Q: What are the sequences?

A: The target is a DUF5318 domain-containing protein from Actinomycetota, possibly just one domain of it: MTLSGRSFDPTRPPVSTTGPVVDYSLARRSTLEALRGGRLATTDVCDAHPELMRAGKNIGEEVPAPCPVCSHETLRWVRYVYGDDLKHNSGRVVYPTDWLHELMANYDQFTCYVVEVCTDCAWNHLMRSYVTGRKFAGRPPLRERKQQG

The starting design is a 92-residue minibinder: STKEEFERLLEELQKKSPEAWTPEEVQELFELFEQVEDELSDKTLDEVFLFAVKYQLVKFRNGDDDEDYPNFFPFILQLPKWELRRLLRFRQ

Folding the sequences together gives this model.
């Protein structure tokens, strides 16, 4: 599984093949702090779309960390791609990971979103997004940005 | 019953290599699916999801999304854009 970046980090894009990258770790931390502080209820964050739940269950990549809400070992990462150039592939789940490489070779520009989902409690959050496609082949990645929570 | 017909066709297609599926077989499966979706077990819906993922790949590799390989299962494989916007908007 080499299309998503480093050997065992499926949330990172391949080095030298992306445009802008957004890291949502600060937004994720802020959401969890609001939950622990009582400003959000569990129902505010455990609301994964049914299609995200099914994708997580059937093709999600295992996360080696417990769900931050229910503590079960049911976290998964799922990728979706969006872009006008993708036409009716826009919004599609990416599976297998090699298909992402094929999309990157065939379309000029699109964004890949990596979404975390818990298949038990329906916790969900964005982890990372990156712009990619033929326009970015062989280019170094832009500086990562953290999404503010 | 229509549900039994759907389940038999799905099972038959699952025994084939995805590259051997014809557009006509996939169209028939989708038309049956639309009639019986509310009656299907969660396990069967998981199997439909996996079928659709394999079909999307076959369709892409056969020259993308021309009329010979219609896009019958888009709603199963997609996270709606409004849901993505909700995640971005509510979790900044």
């Amino acid at each position: 599984m080499t299309l998503s970046g480093r050997s065992f980090d499926p949330t990172r894009p391949p080095v030298s093949t992306t445009g802008p990258v957004v890291d949502y770790s600060l937004a994720r931390r802020s959401t969890l702090e609001a939950l622990r502080g009582g400003r959000l209820a569990t129902t505010d964050v455990c609301d994964a779309h049914p299609e995200l739940m099914r994708a997580g269950k059937n093709i999600g990549e295992e996360v080696p960390a417990p769900c931050p809400v229910c503590s079960h070992e049911t976290l998964r990462w799922v990728r979706y791609v969006y872009g006008d150039d993708l036409k009716h592939n826009s919004g599609r789940v990416v599976y297998p990971t090699d298909w992402l490489h094929e999309l990157m070779a065939n379309y000029d520009q699109f964004t890949c979103y990596v979404v975390e989902v818990c298949t038990d409690c329906a916790w969900n959050h964005l982890m990372r997004s990156y712009v990619t496609g033929r326009k970015f082949a062989g280019r170094p990645p832009l500086r990562e940005r953290k999404q503010q929570g | 019953s229509t549900k039994e017909e759907f389940e038999r066709l799905l099972e038959e297609l699952q025994k084939k290599s995805p590259e051997a599926w014809t557009p006509e077989e996939v169209q028939e499966l989708f038309e049956l699916f639309e009639q019986v979706e509310d009656e299907l077990s969660d396990k069967t819906l998981d199997e439909v999801f996996l079928f659709a993922v394999k079909y999307q790949l076959v369709k892409f590799r056969n020259g993308d999304d021309d009329e010979d390989y219609p896009n019958f299962f888009p709603f199963i494989l997609q996270l709606p854009k409004w849901e993505l916007r909700r995640l971005l908007r509510f979790r900044q």

Q: Where do they meet?

A: Binder helix 3 lies across two target helices, around R54 and W99. The following loop runs beside the target's G91–V93 strand, and helix 4 reaches target Y82, Y113 and L126. All structures and outcomes here are computed predictions, plausible but never measured.

Q: Do binder mutations I76Q, L84M and R86H improve binding, or are they a liability?

A: They're a large predicted liability. In helix 4, H86 gives up arginine's salt bridge to target D47, and M84 trades target Y82 for Y80. Loop residue Q76 moves closer to target E51. The lost charge pair may matter, but nothing isolates it.

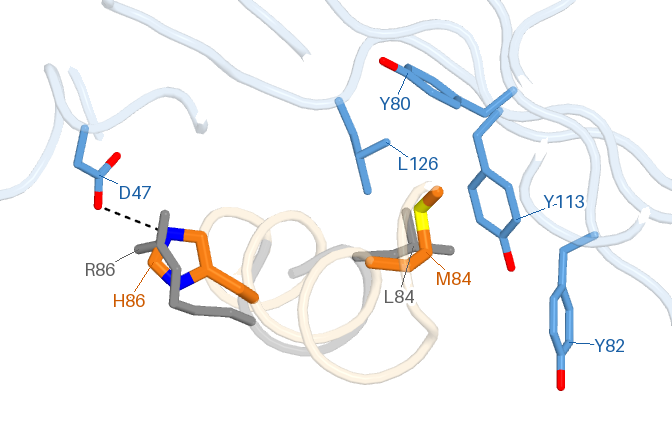
L84M and R86H near target D47, Y80 and Y82, with old side chains gray, new ones orange and target residues blue. These views use one predicted model apiece and draw its polar contacts as dashes; the text goes by what most predictions agree on, which may be fewer bonds.

Q: Do E83Y and L87E, both in helix 4, improve binding?

A: Yes, by prediction, and this becomes the parent, the design that subsequent mutations build on. Y83 keeps glutamate's contact with target H49 and adds a hydrogen bond to its backbone. Position 87 moves from target V115 and L126 to H125. Tyrosine's ring and hydroxyl may suit this spot, though either mutation could be responsible.

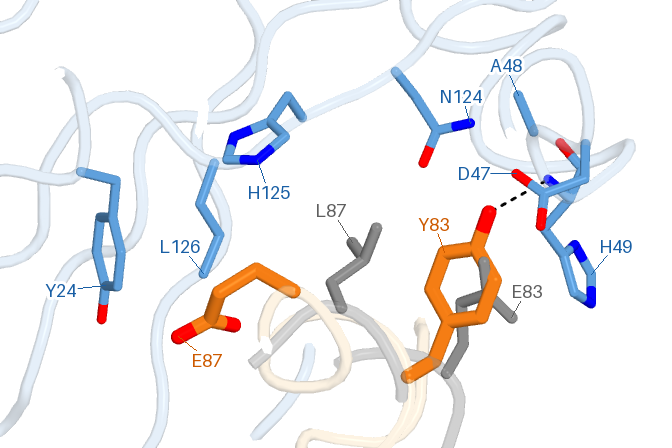
E83Y and L87E near target H49, H125 and L126.

Q: Are N71Q and Y83Q something I'd regret ordering?

A: Probably; predicted binding gets worse. Loop residue 71 lets go of target H88 and R92, position 83 lets go of target H49, and the binder shifts. Both glutamines could form hydrogen bonds, yet neither finds a lasting partner.

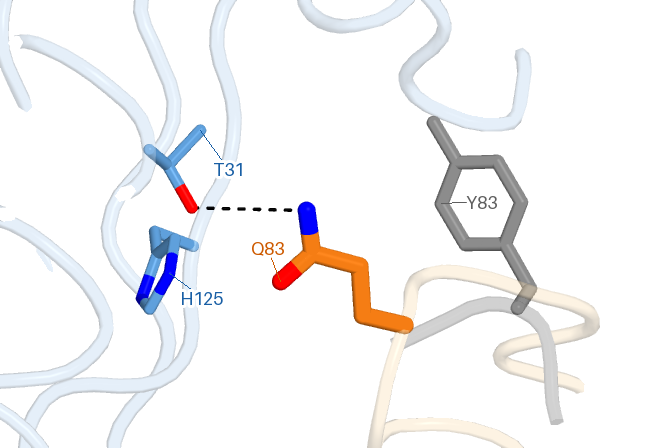
Y83Q near target T31 and H125, with the old binder overlaid on the new pose.

Q: Would the K81Y, E87S variant bind weaker than the parent, or stronger?

A: Probably neither; the predictions are roughly equal, so the parent stays. In helix 4, Y81 keeps lysine's packing on target Y82 and Y113 and adds a hydrogen bond to Y113. S87 stays against target H125 and adds hydrogen bonds there and to L126's backbone. Losses nearby, including binder R86's bond to target N124, may offset these gains.

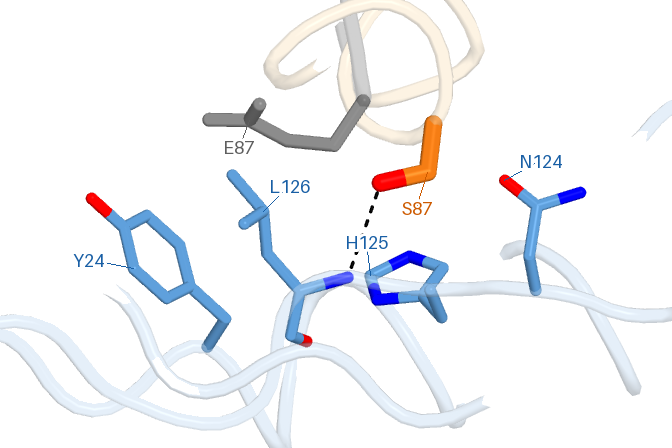
E87S near target H125 and L126.

Q: Would the binder bind better or worse after K59F, D64I and N71Q?

A: Worse, the prediction suggests. Helix 3's K59 rests on target H88, and loop residue D64 hydrogen-bonds to target H88, N89 and Y107. Their greasy replacements keep none of this, and Q71 again loses its grip. This patch seems to prefer polar partners, though the blame can't be divided.

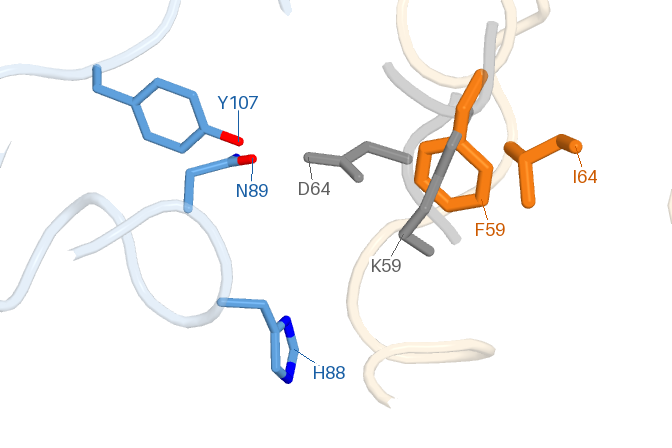
D64I and K59F near target H88, N89 and Y107.

Q: Do L79W and L84I help binding, or are they a liability?

A: They're predicted to be a liability. In the loop, W79 retains leucine's packing on target H49, L52 and Y80 but loses a backbone bond to Y82. I84 only grazes a target patch that leucine covers well: Y80, Y82, Y113 and V115. The binder shifts, perhaps because the bulkier ring and the branched isoleucine fit poorly.

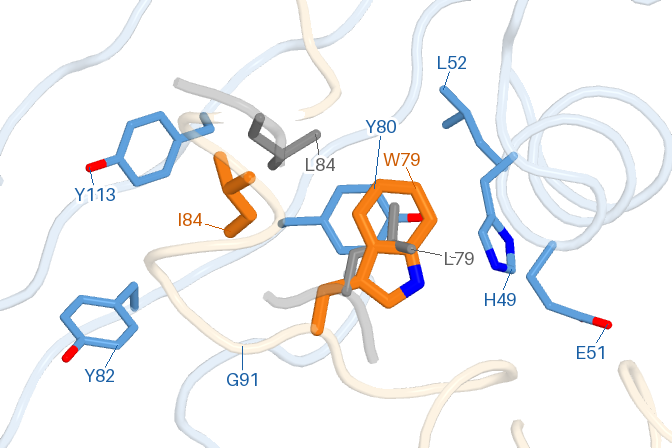
L79W and L84I near target H49, Y80, Y82 and Y113.

Q: Do Q78R and F90D improve binding?

A: No, they're expected to weaken it. Loop residue 78 loses a bond to target S90's backbone and brings a positive charge beside target R92, probably causing repulsion. Near the binder's end, D90 abandons phenylalanine's packing on target T31, L40, D44 and V45.

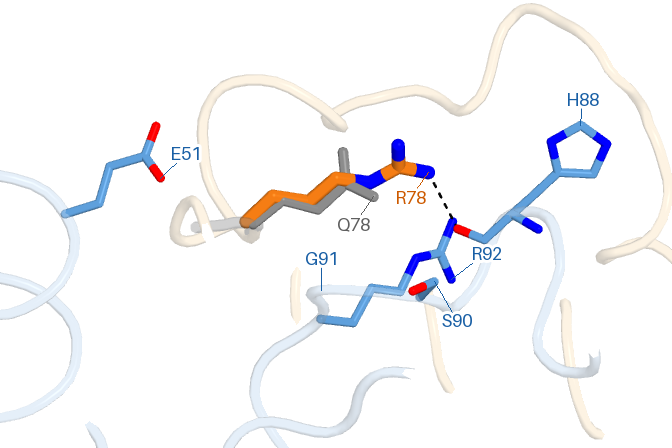
Q78R near target H88, S90 and R92.

Q: Would I regret ordering L45F, D66P and L79R?

A: Probably; modelled binding gets far worse. F45 in helix 3 packs closer to target R54, and loop residue P66 rests on target H88 and N89. But R79 loses all of leucine's contacts, including its backbone pairing with target G91, and the binder shifts. A charge in that largely hydrophobic niche is the likeliest cause.

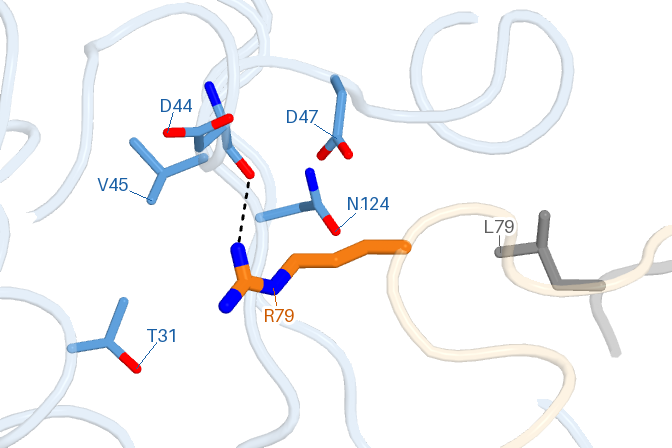
L79R near target D44, V45 and D47, with the old binder overlaid on the new pose.

Q: Would the F60Y, Q78S, L84M variant bind weaker or stronger?

A: About equally, by prediction, so it isn't kept. Helix 3's Y60 retains phenylalanine's packing on target W99, L103 and Y107, loses E102 and hydrogen-bonds to N106. S78 exchanges glutamine's contacts for a hydrogen bond to target R92. M84 covers the same patch as leucine, suggesting that methionine wasn't the main trouble in the first round, although the parent differs.

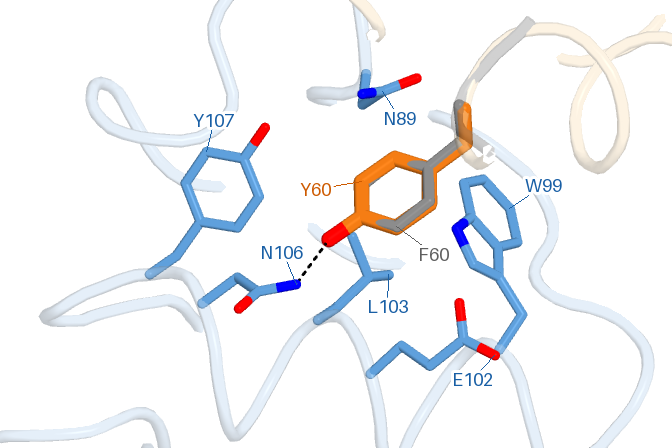
F60Y near target W99, L103, N106 and Y107.

Q: Would binding be better or worse after L57F, P74R and L79Q?

A: Far worse, in the prediction. Helix 3's F57 adds target P96 to its contact with W99, and loop position 74 still only brushes target R92. Q79 keeps the backbone bonds and hydrogen-bonds to target H49, but loses L52. Burying a polar amide may be costly, though the modest contact changes don't explain so large a drop.

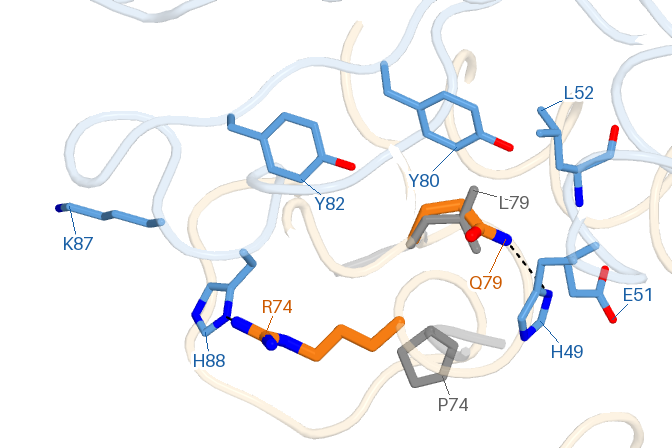
L79Q and P74R near target H49, L52 and Y80.

Q: Do R61Q and Q78D improve binding, or are they a liability?

A: Neither; they're predicted to be neutral, and the parent stands. Q61 in helix 3 forfeits a salt bridge to target E102. D78 drops glutamine's bonds to the target backbone but forms a salt bridge with target R92. The effects may cancel, or both may be small.

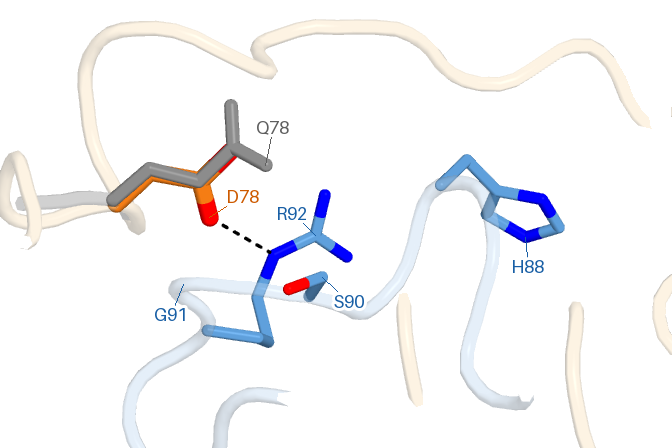
Q78D near target S90, G91 and R92.

Q: Do D46S and R89T improve binding?

A: No, computed binding is much worse. Helix 3's D46 makes salt bridges with target R54 and K57, whereas serine keeps only the hydrogen bond to N58. Near the binder's end, T89 loses arginine's salt bridge to target D47 and its bond to D44's backbone. Losing charge pairs at both sites plausibly explains the drop.

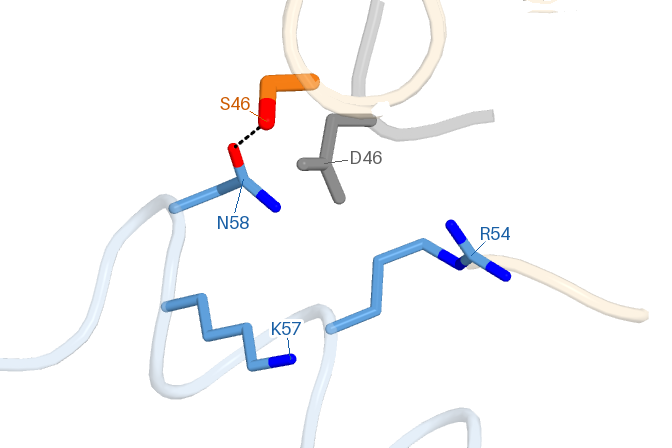
D46S near target R54, K57 and N58.

Q: Are V53N, P74S and E87I something I'd regret ordering?

A: No, they improve predicted binding, and this is the new parent. In helix 3, N53 replaces valine's packing on target Y95 with a hydrogen bond to its backbone. S74, like proline, hardly meets target R92. I87 keeps target H125 and adds L126, a natural partner for a hydrophobic side chain. Binder Y83 also gains target A48 and L52. No single mutation can claim the improvement.

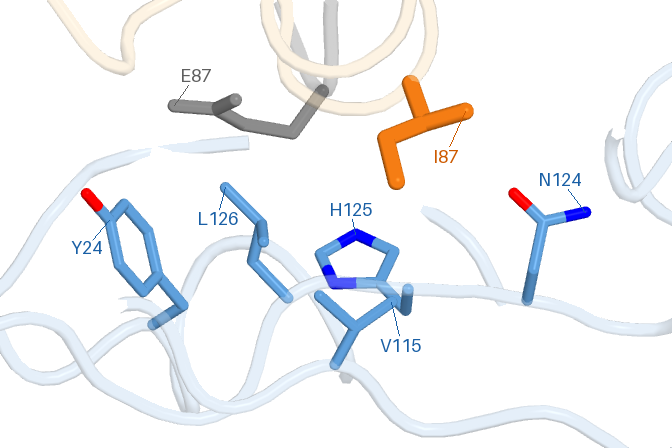
E87I near target H125 and L126.

Q: Would the D46N, F90I variant bind weaker than this parent, or stronger?

A: Weaker, going by the prediction. N46 hydrogen-bonds to target R54 and N58 but loses both salt bridges, and binder D42 loses its own to target K57. Position 90, now only brushing target G149, rests on target S30 as isoleucine. Since asparagine has nearly aspartate's shape, the missing charge is the likelier cause.

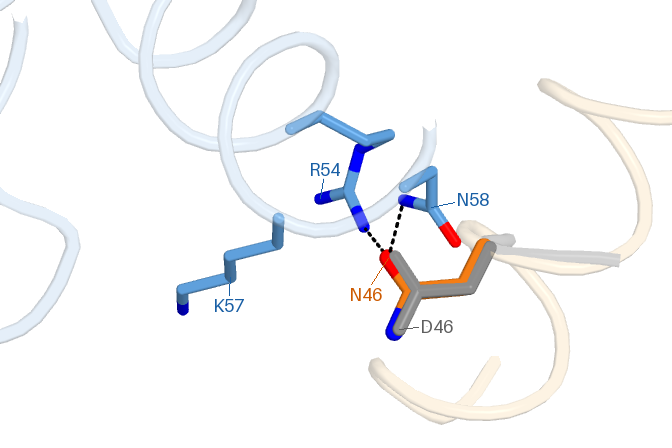
D46N near target R54, K57 and N58.

Q: Would the binder fare better or worse after D46N and F49L?

A: Far worse, by prediction, with no placement reliable enough to read contacts from. In the parent, helix 3's F49 lies across target R54, A55, N58 and I59. The previous variant still docks with D46N, so shrinking this ring probably adds to the damage.

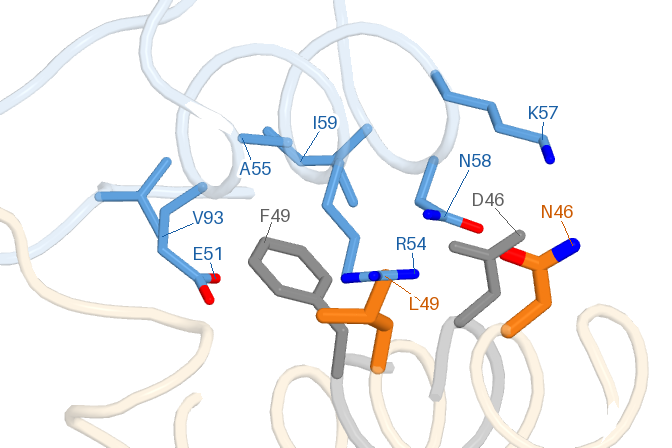
F49L and D46N near target R54, K57, N58 and I59, with the variant overlaid on the parent's pose.

Q: Which design comes out best?

A: The one carrying V53N, P74S, E83Y and L87I, which has a confidently modelled interface and is predicted to bind better than the start: STKEEFERLLEELQKKSPEAWTPEEVQELFELFEQVEDELSDKTLDEVFLFANKYQLVKFRNGDDDEDYPNFFSFILQLPKWYLRRILRFRQ

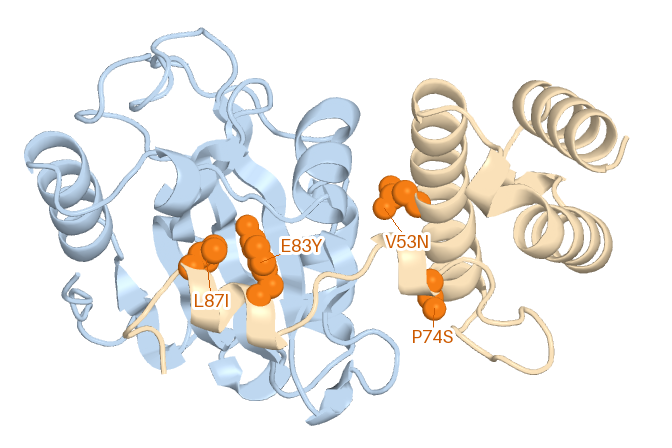
The final complex, with the target pale blue, the binder pale orange and side chains that differ from the start as orange spheres.

Q: What does this target want from a binder?

A: With the caveat that mutations come in groups, the predictions favor aspartate at binder 46 against target R54 and K57, with phenylalanine at 49 beside it. They favor leucine at 79, its backbone paired with target G91, tyrosine at 83 against target H49, and leucine or methionine at 84 on target Y82 and Y113. Arginines at 86 and 89 appear to suit target D47, as polar D64 and N71 suit the target's H88 loop, and an aromatic ring at 60 suits target W99.

Asparagine at 53 and isoleucine at 87 belong to the best design, though 87 accepts several side chains. Position 78 tolerates glutamine, serine or aspartate. The predictions argue against a positive charge there beside target R92, against neutralizing 46, and against polar, charged or oversized side chains at 79.